Biochemist: The target is a TIGR02301 family protein from Parvibaculaceae, and the binder is a nanobody.

Target sequence: MLIALSLMMTVAAADPARANPILEDGLSRLAGTLGAVHYLRTLCRPSEGQQWRNKMLDILSSNDIDQASRNALIGAFNAGYSRQQSAHSRCTAAAANLGNTYARQGAQQARQLAGRLGS

Starting nanobody: QVQLVESGGGLVRTGGSLRLSCAASGSTDNIVYTKWYRQAPGLQREWIATIFTRGNTNYASSVEGRFTGSRENEETVYLYLNNLEPEDTAVYYCEVLAFYSGRTYWGQGTQVTVSS

Structure prediction before any mutation:
């Protein structure tokens, strides 16, 4: 039996949503990282445009994500953004360095998730 | 804030076609998806299509092959209704999910009436 998760079943391409607490954790961590880097790069490298938000939109546009998971990922992105906004009001060297750190971390998280999915 | 305007509804004969549009204004760079629903009198609202800003379009099985969604740009999507039947008679609504707010917004709906 897999009740509501197979409800997910309902949206189920059921297995991926039901079977993947590790994937959902990974996506939530990536979403938070993307939010952090989006704020810090908007602050310190505005010429990059919407690059980091667009990566988040790509994730959210997956057919394999149900609506509750989509809302949770948006929440994680916004939380990462808000934490950095609260800590950094202008581009200092610390904010720029942290933005570089989160950009590297996000790329690594994305590769790890792609490795789990793509095999 | 996002405001939605549906248009393109009307009266059409069985077998005819219509193009509905859903135009969003406000923070348009913040749209994750636009969904289409319909509601016939006395029935529950039925999901019919999801059009992602940066992704694929999905359809309910009841309309797949007859309805086609397309995105004009980040603010405007179309729903092409082909080979219409009287059972397609309904008020058609669009819904968007705004990215930064995490909220959904609805239009007022556009009436589609298919005559025999």
């Amino acid at each position: 039996m897999l009740i509501a998760l197979s409800l997910m079943m309902t949206v189920a391409a059921a297995d991926p949503a039901r079977a993947n607490p590790i994937l959902e954790d990974g996506l939530s961590r990536l979403a938070g990282t993307l939010g952090a880097v989006h704020y810090l790069r908007t602050l310190c490298r505005p010429s990059e445009g919407q690059q980091w938000r667009n990566k988040m939109l790509d994730i959210l546009s997956s057919n394999d994500i149900d609506q509750a998971s989509r809302n949770a990922l948006i929440g994680a992105f916004n939380a990462g953004y808000s934490r950095q906004q609260s800590a950094h009001s202008r581009c200092t060297a610390a904010a720029a360095n942290l933005g570089n750190t989160y950009a590297r971390q996000g790329a690594q998280q994305a590769r790890q998730l792609a490795g789990r999915l793509g095999s | 804030q996002v405001q939605l305007v549906e248009s393109g509804g009307g009266l059409v004969r069985t077998g005819g076609s219509l193009r509905l549009s859903c135009a969003a204004s406000g923070s348009t760079d913040n749209i994750v998806y636009t969904k289409w629903y319909r509601q016939a009198p006395g029935l529950q609202r039925e999901w019919i299509a999801t059009i992602f800003t940066r992704g694929n379009t999905n359809y309910a099985s009841s309309v797949e092959g007859r309805f086609t969604g397309s995105r004009e740009n980040e603010e405007t999507v179309y729903l092409y209704l082909n080979n219409l039947e009287p059972e397609d008679t309904a008020v058609y609504y669009c819904e968007v999910l705004a990215f930064y707010s995490g909220r959904t917004y609805w239009g007022q709906g556009t009436q589609v009436t298919v005559s025999s």

How does this design sit on the target?

Structural biologist: Every structure and outcome here is a computed prediction, not a laboratory measurement. Numbering runs sequentially along each chain, with no antibody scheme.

The nanobody covers a mostly helical surface. In CDR3, Phe99 lies against a largely hydrophobic target patch that includes Leu57, Ile74 and Phe77. CDR1 reaches target Leu60, Gln67 and Arg70, while Arg54 in CDR2 forms a salt bridge with target Asp58. This design is our first reference, and every replacement is in the nanobody.

Biochemist: What does Val32Glu do in CDR1?

Structural biologist: Val32 rests against target Leu60. Computed binding goes down sharply, and the nanobody has no reliable placement. A charged carboxylate is probably costly to bury against a hydrophobic surface.

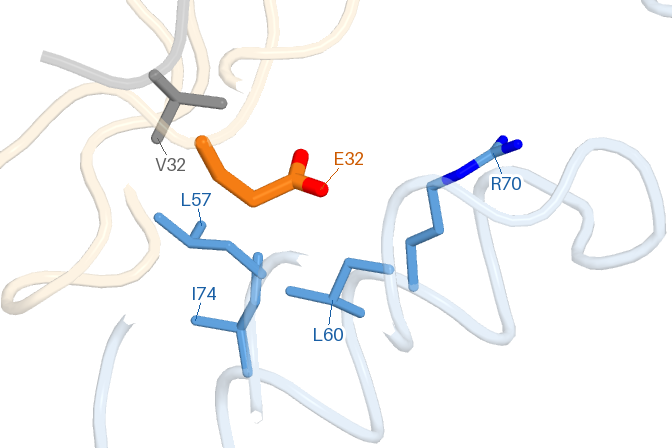
Val32Glu, with the old side chain gray, the new one orange, and target Leu57, Leu60, Arg70 and Ile74 blue. The close-ups each come from a single predicted structure, whose polar contacts are dashed; a bond that most other predictions lack is treated as absent in the text.

Biochemist: How about Tyr33Ser/Tyr100Trp?

Structural biologist: Tyr33 in CDR1 lies against target Gln67 and Arg70 and hydrogen-bonds to the glutamine. In CDR3, the Tyr100 backbone bonds to target Asn78. The pair is predicted to be deleterious, and the pose becomes uncertain. Either the lost ring at 33 or the larger one at 100 could be responsible.

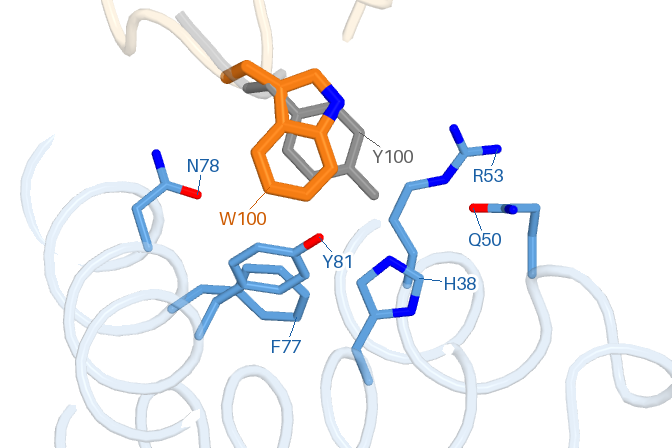
Tyr100Trp near target His38, Arg53, Asn78 and Tyr81.

Biochemist: And Gly55Tyr, in CDR2?

Structural biologist: Gly55 only grazes target Ser61. Predicted affinity decreases. The tyrosine merely brushes target Asp58, so the contacts do not explain the loss, though the loop may need glycine's conformational freedom.

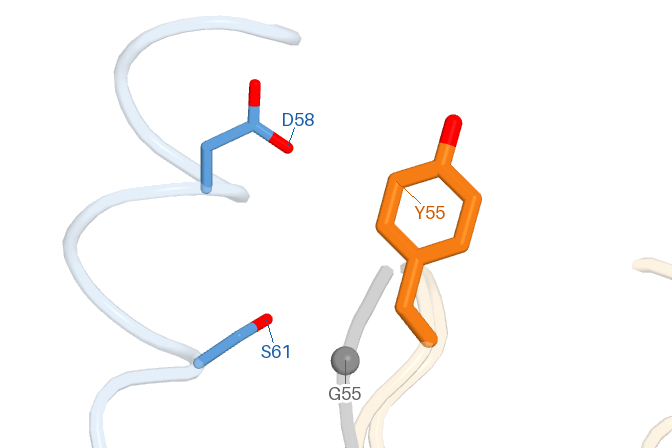
Gly55Tyr beside target Asp58 and Ser61.

Biochemist: What happens with Leu97Ser/Ala98Lys in CDR3?

Structural biologist: Leu97 leans on target Arg70 and Ile74, while Ala98 has no consistent partner. Computed binding goes up, making this the reference. Ser97 hydrogen-bonds to target Asn71, and the Lys98 backbone to target Asn78.

The pose also shifts: Val32 moves from target Leu60 to Ile74, and Tyr33 leaves target Gln67 to bond with the backbone of Arg70 and Asn71. That reseating may explain the gain, but neither replacement can be credited alone.

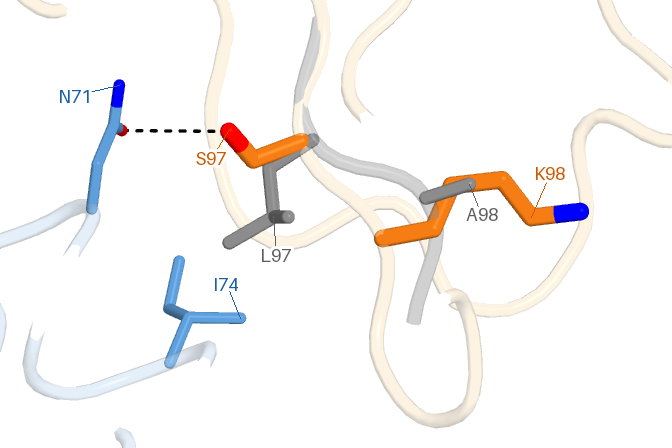
Leu97Ser/Ala98Lys near target Asn71 and Ile74, with the old binder laid onto the new pose.

Biochemist: Where does Phe52Trp/Tyr100Arg lead?

Structural biologist: Phe52 in CDR2 contacts target Leu60, Ser61 and Arg70. Besides its backbone bond, Tyr100 now hydrogen-bonds to target His38 and Arg53 and lies against His38 and Tyr81. The variant is a far poorer predicted binder, with no dependable pose. Tryptophan may crowd its site, or the new arginine may repel target Arg53.

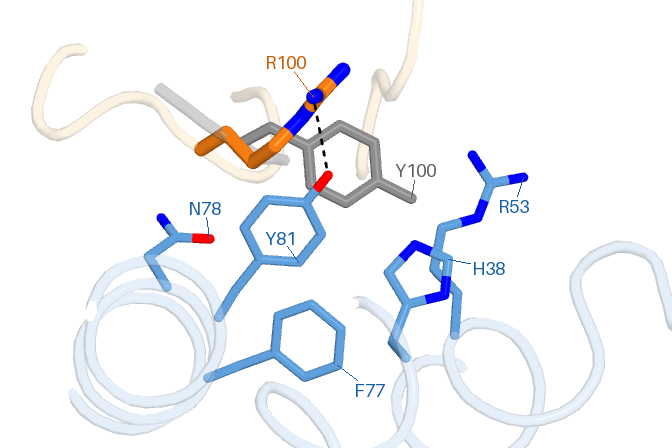
Tyr100Arg among target His38, Arg53, Asn78 and Tyr81.

Biochemist: What about Lys35Val, at the end of CDR1?

Structural biologist: Lys35 hydrogen-bonds to target Gln67 and Asn71. Predicted affinity increases, and Val35 joins the reference. The valine sits against target Gln67, binder Thr50 gains a bond to that glutamine, and Phe99 gains contact with target Ile74. Binder Asn58 loses hydrogen bonds, and Tyr33 some packing. Plausibly, lysine's bonds do not repay the cost of partly burying its charge.

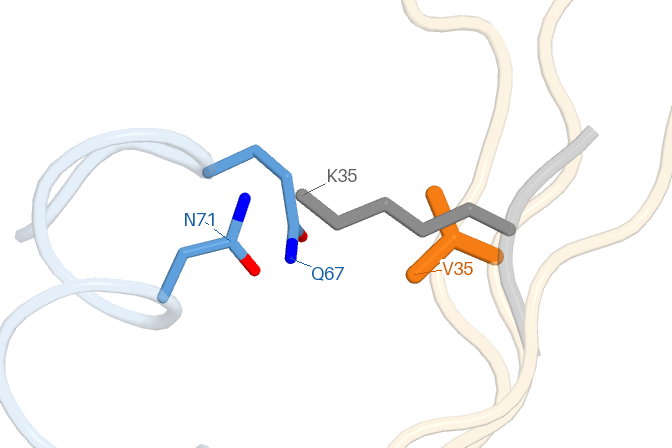
Lys35Val beside target Gln67 and Asn71.

Biochemist: How does Phe99Asp fare?

Structural biologist: The ring nestles among target Arg53, Leu57, Ile74 and Phe77. Computed binding goes down steeply, and no trustworthy pose emerges. Although an arginine is nearby, a small charged group probably cannot substitute for broad nonpolar contact.

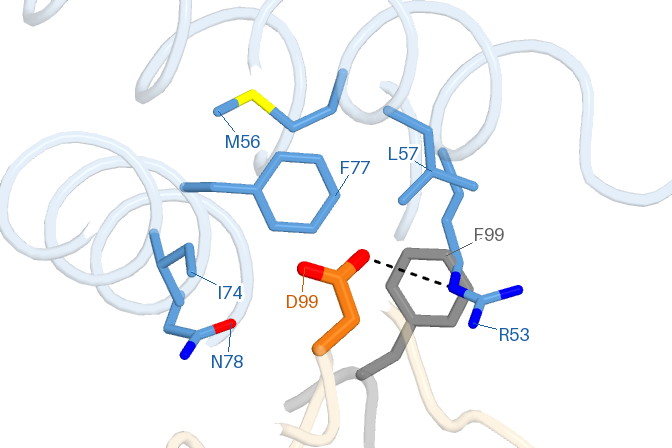
Phe99Asp among target Arg53, Leu57, Ile74 and Phe77.

Biochemist: And Ser101Thr in CDR3?

Structural biologist: Ser101 bonds to target Asn78 through its backbone. The replacement is predicted to be neutral, so the reference keeps serine. Threonine makes the same bond, as expected for a contact that does not use the side chain.

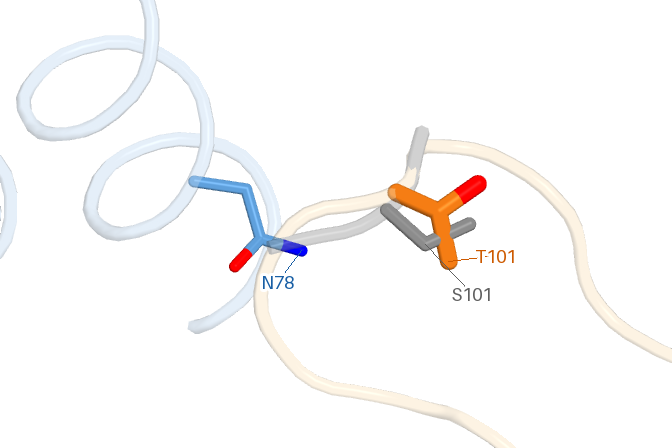
Ser101Thr next to target Asn78.

Biochemist: What does the trial of Thr50Asp/Arg54Tyr in CDR2 show?

Structural biologist: Thr50 touches and hydrogen-bonds to target Gln67, and Arg54 pairs with target Asp58. Predicted affinity decreases greatly, leaving the placement unresolved. Tyrosine cannot form the salt bridge, and aspartate may bury a charge at 50. Either could account for the loss.

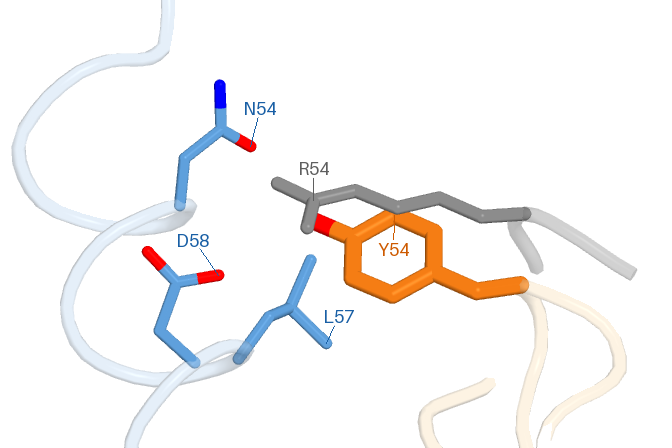
Arg54Tyr near target Asn54, Leu57 and Asp58.

Biochemist: How about Tyr100Leu?

Structural biologist: Tyr100 bonds to target His38 and Arg53, with its ring against His38 and Tyr81. This variant is a poorer predicted binder. Leucine retains contact with target Tyr81 and the backbone bond to Asn78, but no longer engages His38 or Arg53. Binder Lys98 also loses its backbone bond. Hydrophobic contact alone seems insufficient here.

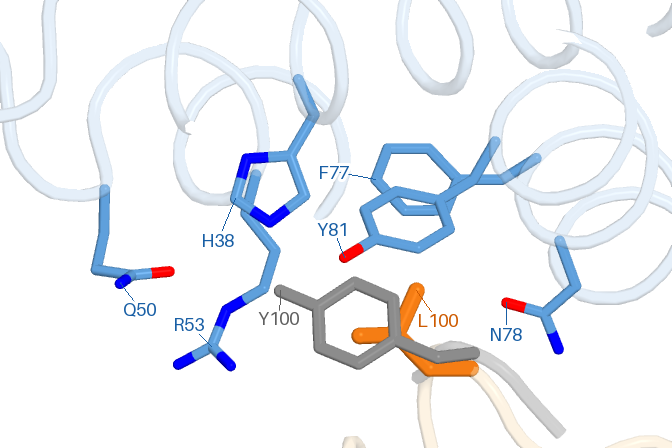
Tyr100Leu with target His38, Arg53, Asn78 and Tyr81.

Biochemist: What comes of Tyr33Asn/Ser97Leu?

Structural biologist: Tyr33 lies on target Arg70 and bonds to both Arg70 and Asn71, whereas Ser97 by now has no stable contact. Computed binding stays about level, and the reference stands. Asn33 only skims the target, while Leu97 settles against target Asn71 and Ile74. The leucine's packing may offset the missing tyrosine.

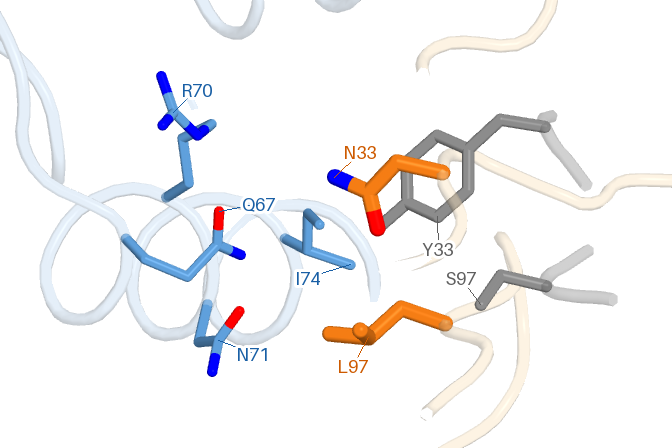
Tyr33Asn/Ser97Leu near target Gln67, Arg70, Asn71 and Ile74.

Biochemist: And Thr53Ile/Phe99Tyr?

Structural biologist: Thr53 in CDR2 just brushes target Leu57, and Phe99 contacts target Arg53, Leu57, Ile74 and Phe77. The pair is predicted to be beneficial, and both enter the reference. Ile53 remains at the fringe, while Tyr99 keeps the ring's partners except Leu57. These contacts do not explain the gain or show which replacement supplies it.

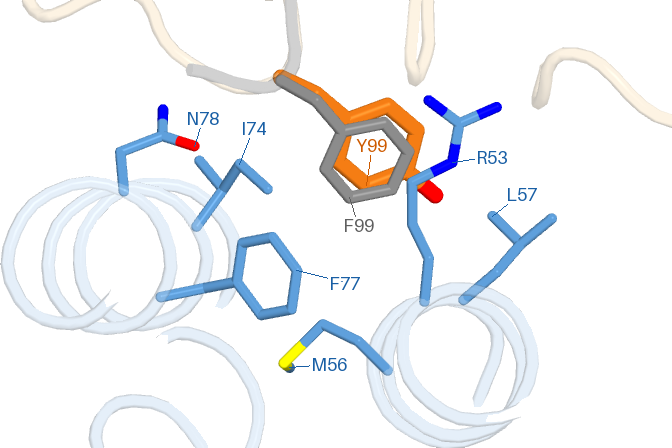
Phe99Tyr among target Arg53, Leu57, Ile74 and Phe77.

Biochemist: What does Tyr100Phe do?

Structural biologist: Tyr100 still bonds to target His38 and Arg53 and rests on His38 and Tyr81. Predicted affinity decreases sharply. Phenylalanine preserves the ring packing and backbone bond but loses the side-chain hydrogen bonds, and Tyr99 loses contact with target Ile74. Since only the hydroxyl is removed, its bonds probably matter greatly, which also fits the loss with leucine.

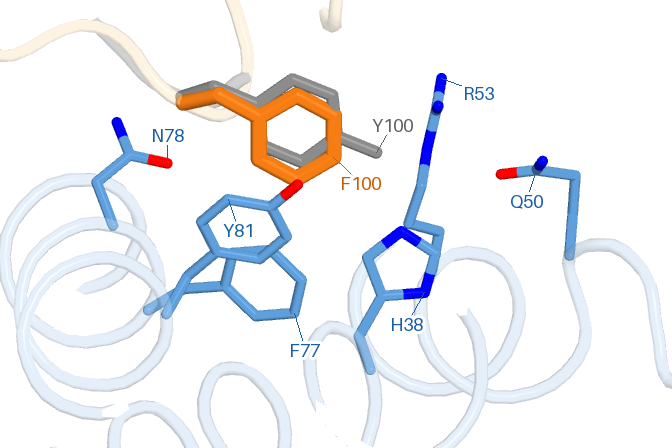
Tyr100Phe beside target His38, Arg53, Asn78 and Tyr81.

Biochemist: What about the combination Tyr33Pro/Tyr100Phe?

Structural biologist: Tyr33 bonds to target Arg70 and Asn71, and Tyr100 to target His38 and Arg53. Computed binding goes far down, with no credible pose. Tyr100Phe is already damaging alone, so proline's share is unclear, although it could distort CDR1.

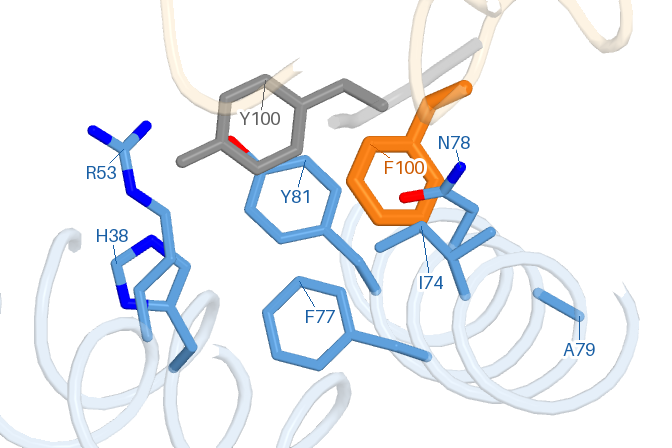
Tyr100Phe near target His38, Arg53 and Tyr81, with the variant laid onto the earlier design's pose.

Biochemist: How does Thr50Ile/Ile53Ser turn out?

Structural biologist: Thr50 now hydrogen-bonds to target Gln67 and Arg70, while Ile53 grazes target Leu57. The result is a poorer predicted binder. Ile50 rests on target Arg70 without those bonds, and Ser53 stays peripheral. Binder Asn58 loses its bond to the backbone of target Ser61, and Tyr99 its contact with target Ile74. Losing the hydroxyl at 50 is a plausible cause, though this trial does not isolate it.

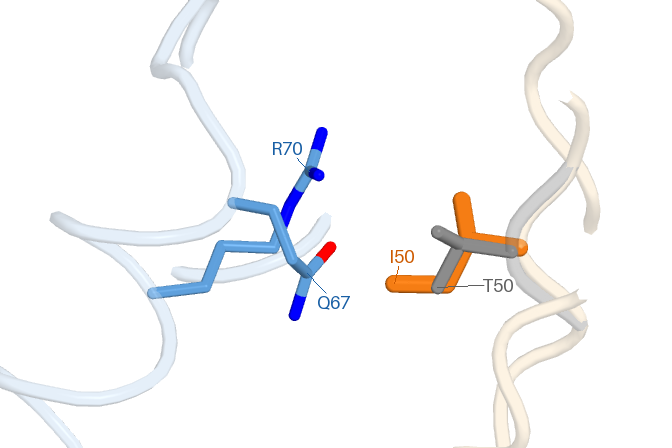
Thr50Ile beside target Gln67 and Arg70, with the old binder laid onto the new pose.

Biochemist: And Phe52Tyr/Tyr99Phe?

Structural biologist: Phe52 sits against target Leu60, Ser61 and Arg70, and Tyr99 against target Arg53, Ile74 and Phe77. Predicted affinity is essentially unchanged, so neither is kept. Tyr52 adds hydrogen bonds to target Arg70 and the Leu60 backbone, while Phe99 trades target Ile74 for Met56 and Leu57. Both replacements may be tolerated, or their effects may cancel.

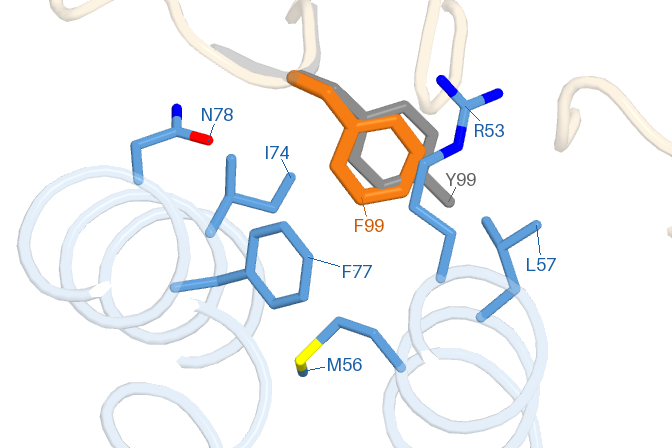
Tyr99Phe among target Arg53, Met56, Leu57, Ile74 and Phe77.

Biochemist: What happens with Thr50Trp/Tyr99Met?

Structural biologist: Thr50 bonds to target Gln67 and Arg70, and Tyr99 covers target Arg53, Ile74 and Phe77. The pair is predicted to be strongly deleterious, and the nanobody cannot be placed reliably. Tryptophan may be too bulky at 50, or flexible methionine may be a poor substitute for a flat ring.

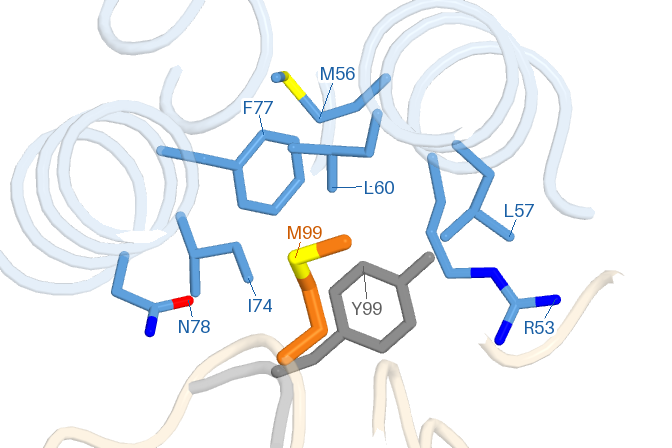
Tyr99Met near target Arg53, Leu57, Ile74 and Phe77.

Biochemist: Which design is best overall?

Structural biologist: The reference carrying Lys35Val/Thr53Ile/Leu97Ser/Ala98Lys/Phe99Tyr. It is a far better predicted binder than the start, and its interface is modelled with confidence.

Final sequence: QVQLVESGGGLVRTGGSLRLSCAASGSTDNIVYTVWYRQAPGLQREWIATIFIRGNTNYASSVEGRFTGSRENEETVYLYLNNLEPEDTAVYYCEVSKYYSGRTYWGQGTQVTVSS

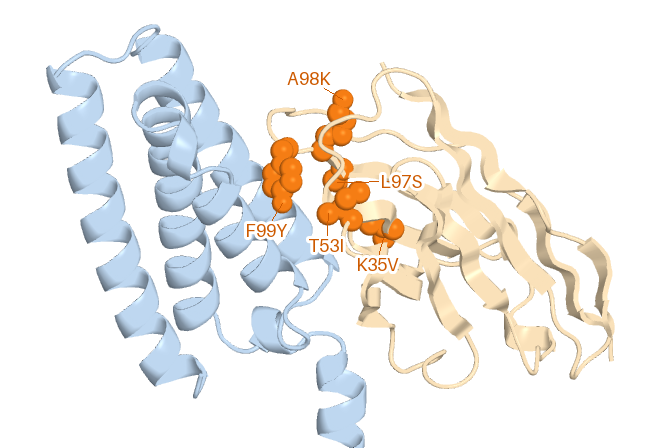
The final complex, with the target pale blue, the binder pale orange, and side chains that differ from the start as orange spheres.

Biochemist: So what does this target want from a binder?

Structural biologist: The predictions favor neighboring aromatics in CDR3. Position 99 suits tyrosine or phenylalanine against the patch around target Phe77. Position 100 prefers tyrosine, whose hydroxyl reaches target His38 and Arg53. Around them, the backbone at 98, 100 and 101 holds target Asn78. Ser97 with Lys98, and Ile53 with Tyr99, are supported only as pairs.

Elsewhere, the predictions favor compact nonpolar side chains at 32 and 35, facing target Ile74 and Gln67. They also support tyrosine at 33, a small hydrogen-bonding residue at 50, phenylalanine or tyrosine at 52, and arginine at 54 opposite target Asp58, although that evidence comes from paired replacements, and Tyr33 can give way to asparagine when Leu97 accompanies it.

They argue against acidic residues at 32 or 99, tyrosine in place of Gly55, and losing the hydroxyl at 100. More tentatively, they disfavor charge or bulk at 50.